A helical minibinder against a Flavobacteriales fibronectin type III domain-containing protein

The surface covered by the binder is built from several helices and neighbouring loops of a fibronectin type III domain-containing protein from a Flavobacteriales bacterium. It mixes acidic and basic side chains with exposed hydrophobic ones, and the 79-residue binder lies against it with two helices joined by a loop. All structures and binding outcomes here are predictions, with no experimental measurement behind them.

Target sequence: MEKFTVKIGISDLNSGALEDKGRNVYDSILGNASFPTLQGLLPALLKACDDLLAANLAMEFNGGKVASENKRLAEKALRAMLKSFGGYVQGASDGDKAKILSAAFDVAKDRAPLPPPSAPTKLTITRTALFGVLKVRWKGVHGAVLYYLEMQVGDSGVWTRVLTTSRVNHEMTGLTTGVEYTFRVQALATSGISEMSSTVSNIAA

Starting binder: GEEDEEDEEFEGILEFFRERVFESFFEDLFKILIILFWLWLGGVSPKKIRRVMKYLIERFRRRRRRYRKRMRKLEEAAE

Each trial mutates the incumbent, the best design so far, and is judged against it.

Trial 1 changes D to G at position 7 and R to T at position 18, and the pair is predicted to be neutral. In the first helix, binder D7 gives up a hydrogen bond to target N62, while T18 settles against target A54, which the arginine only grazes. Either both changes matter little or they cancel. Neither is kept.

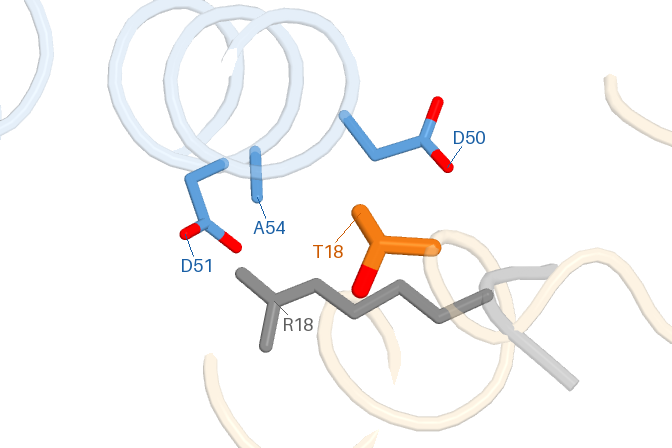
R to T at position 18 beside target D50, D51 and A54, with the old side chain gray, the new one orange and target residues blue. Here and below, any dashes link polar atoms that lie close in one sampled model; the text follows the consensus of the predictions, so the two can differ.

Trial 2 changes E to V at position 11 and K to L at position 48, and the modelled interaction gets weaker. Binder E11 has no lasting contact, whereas K48, in the second helix, rests on target F61. The mutant cannot be placed reliably on the target, so the loss cannot be traced to either mutation.

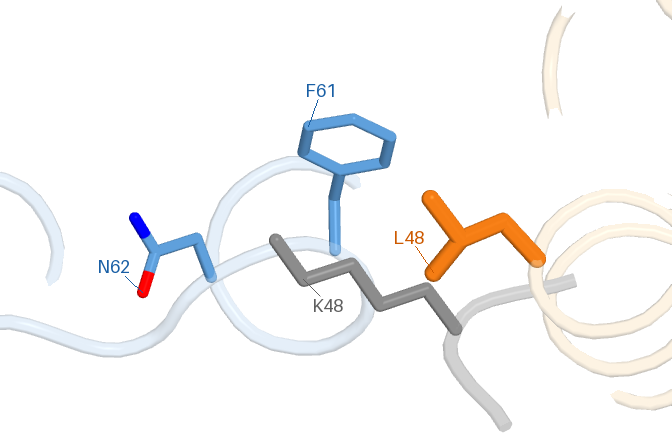
K to L at position 48, with target F61 and N62.

Trial 3 changes R to F at position 66, which is computed to be favorable. The arginine lies against target D20; the phenylalanine packs instead on target N24 and A104, where a flat, nonpolar ring probably fits better. Elsewhere, binder E9 gains a salt bridge to target K99, binder F10 meets target A98, and binder R20 bonds to the backbone of target D27, although binder R70 loses its hydrogen bond to target S28. This design becomes the incumbent.

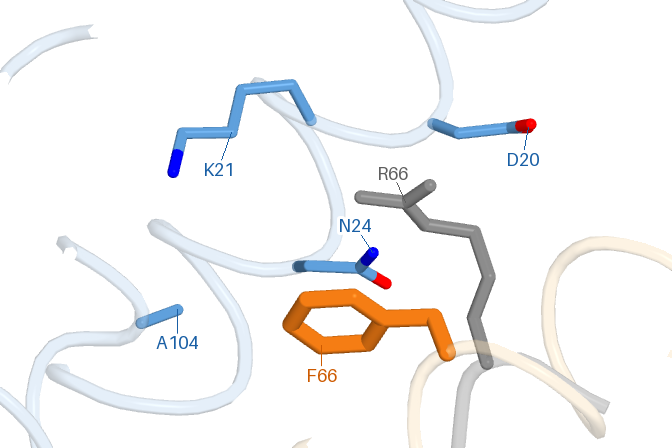
R to F at position 66, with target D20, K21, N24 and A104.

Trial 4 changes R to H at position 59, and the result is expected to be a much weaker binder. Binder R59 forms a salt bridge with target E19 and packs on target L53, despite the like charge of target R23 nearby. The mutant has no dependable bound structure, but a shorter, mostly uncharged histidine would plausibly fail to make that bridge.

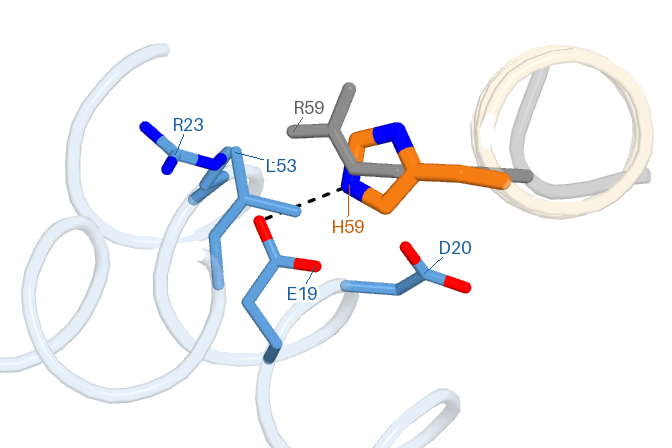
R to H at position 59, with target E19, D20, R23 and L53.

Trial 5 changes R to V at position 59, which is predicted to be strongly deleterious. Again the binder's placement is uncertain. Valine removes any repulsion from target R23, but has neither the charge to pair with target E19 nor arginine's reach toward target L53. The two substitutions suggest that these contacts outweigh the repulsion.

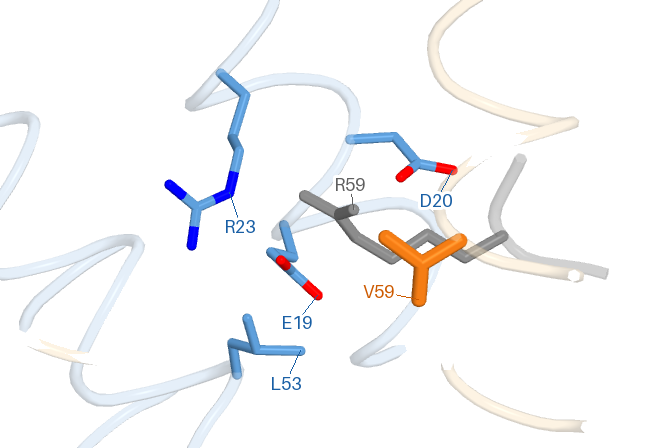
R to V at position 59, with target E19, D20, R23 and L53.

Trial 6 changes R to Y at position 70, leaving predicted binding about the same. The arginine forms a salt bridge with target D106 and hydrogen bonds to the backbone of target A104 and F105, but sits near the like charge of target K21. Tyrosine packs along the same loop, perhaps making up in surface contact what it loses in polar bonds. The incumbent keeps R70.

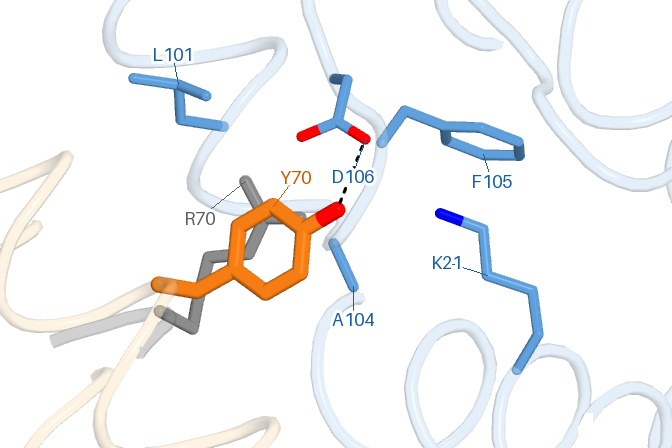
R to Y at position 70, with target K21, L101, A104, F105 and D106.

Trial 7 changes I to F at position 13 and S to A at position 24, a combination computed to be unfavorable. Binder I13 brushes target S34, A98 and S102, and binder S24 brushes target D27; neither replacement holds a contact. Binder E9, F10 and F16 also lose their contacts with target K99, A98 and G31, respectively. The first helix seems to be displaced, though either mutation could be responsible.

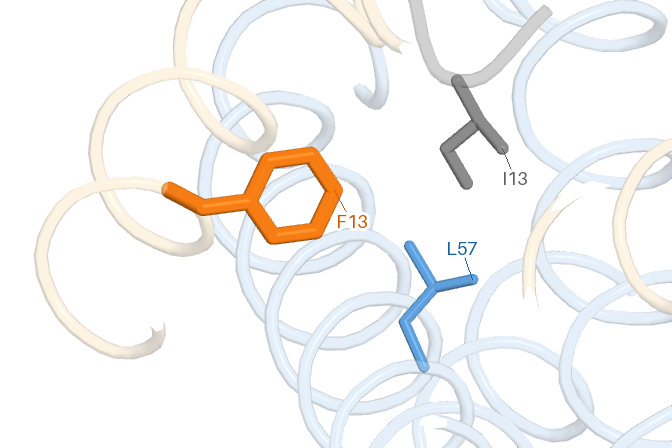
I to F at position 13, with target L57 and the old binder laid onto the new pose.

Trial 8 changes R to K at position 63, and the modelled interaction gets far weaker. Binder R63 packs on target R23, hydrogen bonds to target N24 and forms a salt bridge with target D27. Lysine retains only the bridge, and binder R20 loses its own bridge to target D27. Charge alone appears insufficient: arginine's broad guanidinium group can serve several partners at once.

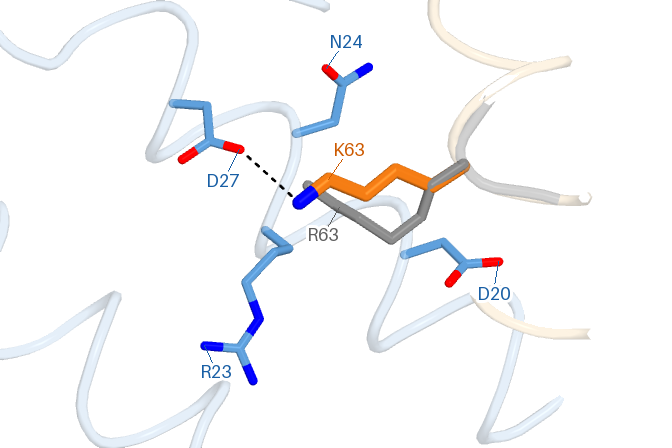
R to K at position 63, with target D20, R23, N24 and D27.

Trial 9 changes I to L at position 13 and is predicted to be neutral. Leucine packs on target S102, which isoleucine only skims, while the salt bridge from binder E9 to target K99 disappears. A small gain may offset a small loss, and the incumbent stands.

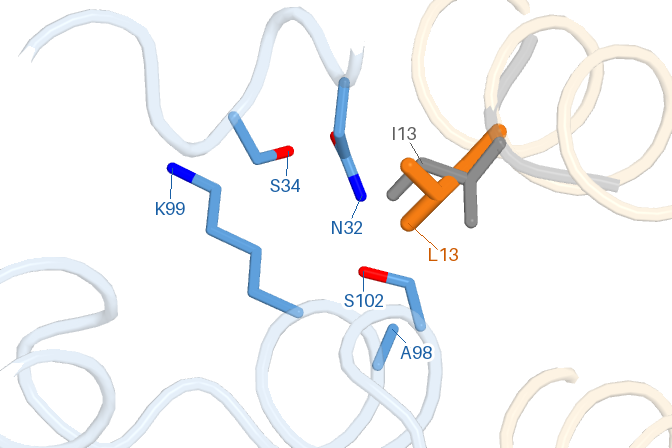
I to L at position 13, with target N32, S34, A98, K99 and S102.

Trial 10 changes R to Q at position 20, giving what is expected to be a weaker binder. Binder R20 holds target D27 through packing, a salt bridge and a backbone hydrogen bond. Glutamine, shorter and uncharged, makes only glancing contact with target D27 and L30, and the bridge from binder E9 to target K99 also goes. Target D27 seems to favor a positive partner from each binder helix.

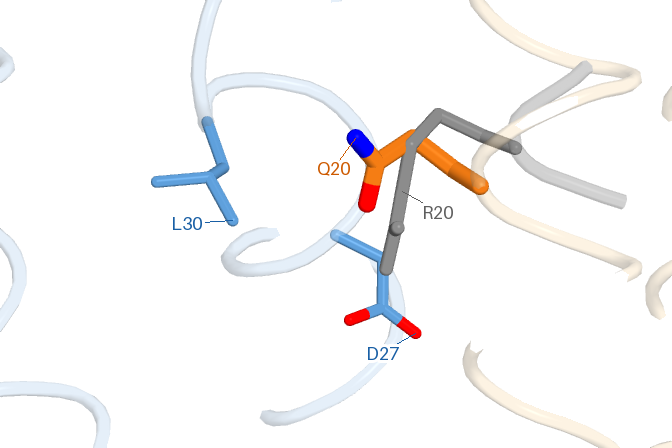
R to Q at position 20, with target D27 and L30.

Trial 11 changes F to H at position 16, and the modelled interaction gets stronger. Histidine preserves the phenylalanine's packing on target G31 and N32 and adds hydrogen bonds to the backbone of target S28 and L30. A ring with polar nitrogens probably suits this exposed backbone better than plain hydrocarbon. The incumbent now carries H16.

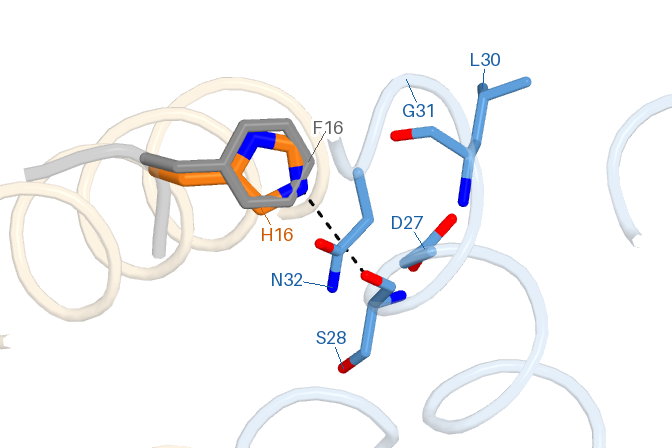
F to H at position 16, with target D27, S28, L30, G31 and N32.

Trial 12 changes R to P at position 51, which is predicted to be beneficial. The arginine hydrogen bonds to the backbone of target E60 and F61, whereas proline hardly reaches E60. Binder V52 gains packing on target E60 and binder L74 on target A98, while binder H16 loses its bond to target L30 and binder R62 leaves target G16. The local contacts do not explain the gain; proline may subtly reseat the second helix. P51 is carried forward.

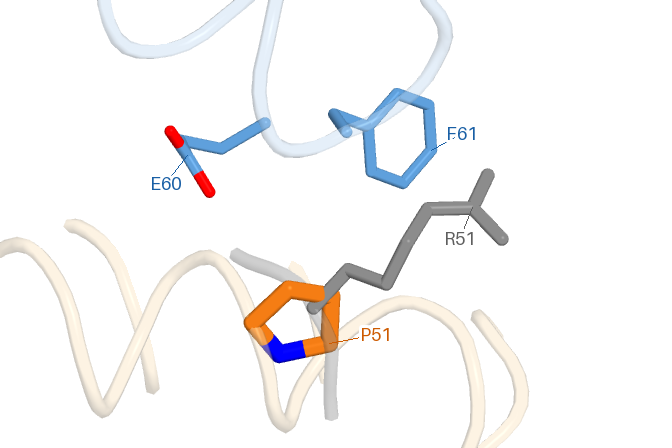
R to P at position 51, with target E60 and F61.

Trial 13 changes R to H at position 59, now in the updated incumbent, and is computed to be highly unfavorable. This time the histidine can be placed, packing on target E19 and D20 and hydrogen bonding to D20. The salt bridge to E19 and the packing on target L53 are both gone, supporting the inference that this position needs length and positive charge.

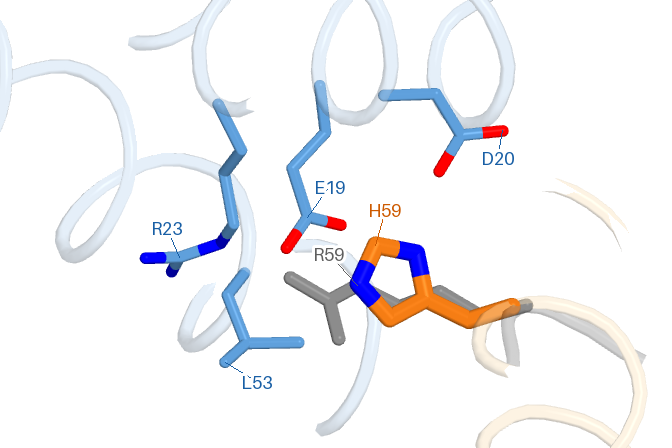
R to H at position 59, with target E19, D20, R23 and L53.

Trial 14 changes I to L at position 35, and the mutant is expected to be a weaker binder. Both side chains make only marginal contact with target L57, so the interface offers no explanation. Packing within the binder may be involved.

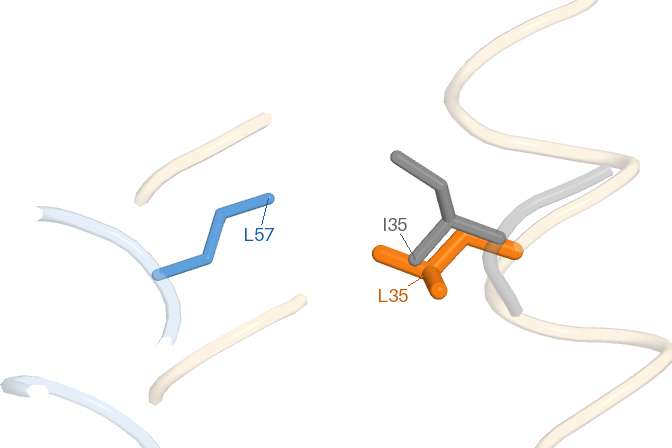
I to L at position 35, with target L57.

Trial 15 changes L to A at position 74, and the modelled interaction gets much weaker. Binder L74 packs on target A98, L101 and S102, and alanine keeps none of these contacts. Binder E9 and I13 also lose hold of target K99 and A98, respectively. The leucine probably anchors the far end of the second helix by covering this largely nonpolar patch.

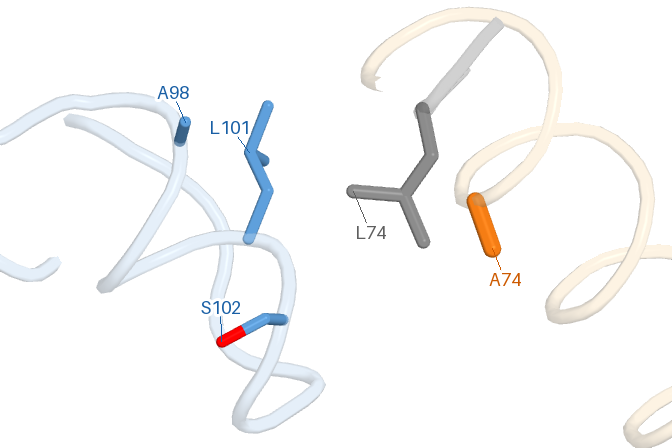
L to A at position 74, with target A98, L101 and S102.

Trial 16 changes Y to F at position 67 and A to L at position 77, which together are computed to be favorable. Without the hydroxyl, binder position 67 loses its hydrogen bond to target D27. Binder L77 packs on target K97 and A98, where alanine merely grazes target L101. Binder F17 also gains packing on target S102 and binder K48 a hydrogen bond to target N62, while binder K73 loses its salt bridge to target D106. Extra hydrophobic contact is a plausible cause, but neither mutation is tested alone. Both enter the incumbent.

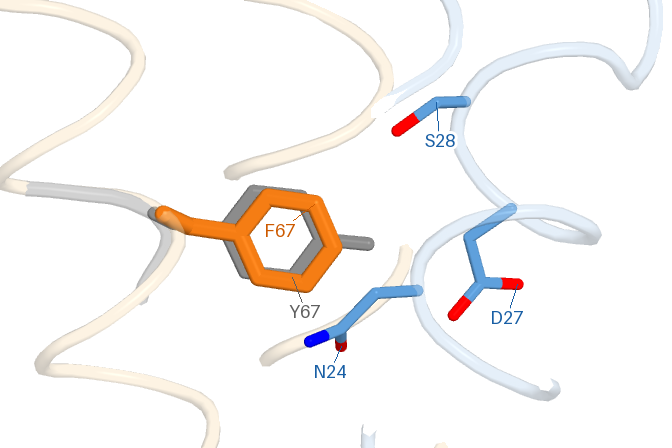
Y to F at position 67, with target N24, D27 and S28.

Trial 17 changes I to L at position 13 and F to L at position 17, with no appreciable change in predicted binding. Binder L13 packs on target A98, K99 and S102, while position 17 gives up S102 and only brushes target S28. One side chain seems to take over from the other, and neither mutation is kept.

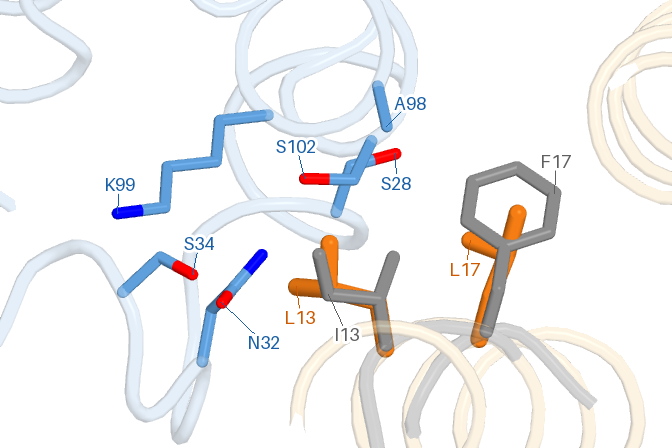
I to L at position 13 and F to L at position 17, with target S28, N32, S34, A98, K99 and S102.

The best design is the incumbent from trial 16, which carries H16, P51, F66, F67 and L77. Its interface is modelled with confidence, and it is expected to be a far stronger binder than the starting design.

Final binder: GEEDEEDEEFEGILEHFRERVFESFFEDLFKILIILFWLWLGGVSPKKIRPVMKYLIERFRRRRRFFRKRMRKLEELAE

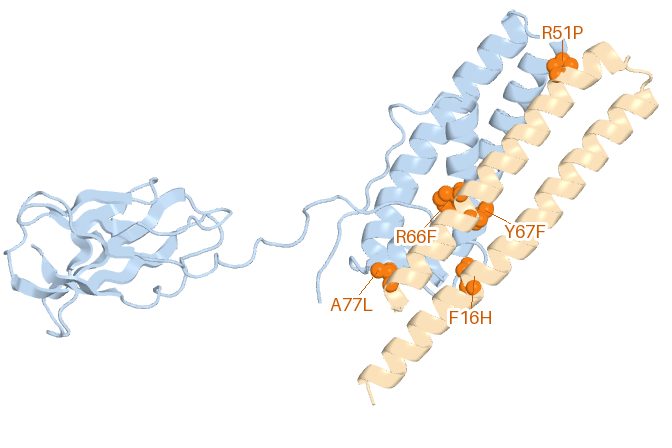
The final complex, with the target pale blue, the binder pale orange and side chains that differ from the start as orange spheres.

The predictions favor arginines facing the target's acidic residues: binder R59 at target E19, and binder R20 and R63 at target D27. They also favor nonpolar bulk, with binder F66 on target N24 and A104 and binder L74 on target A98 and L101, extended by L77, whose predicted benefit is seen only together with F67. At binder position 16 they prefer a polar ring that can bond to the target backbone near S28, and at 51 a proline, for reasons that remain unclear.

Binder positions 13 and 70 tolerate leucine and tyrosine, respectively. The predictions argue against shortening L74, putting leucine at 35, or replacing the arginines at 20, 59 and 63, even with a lysine of the same charge at 63.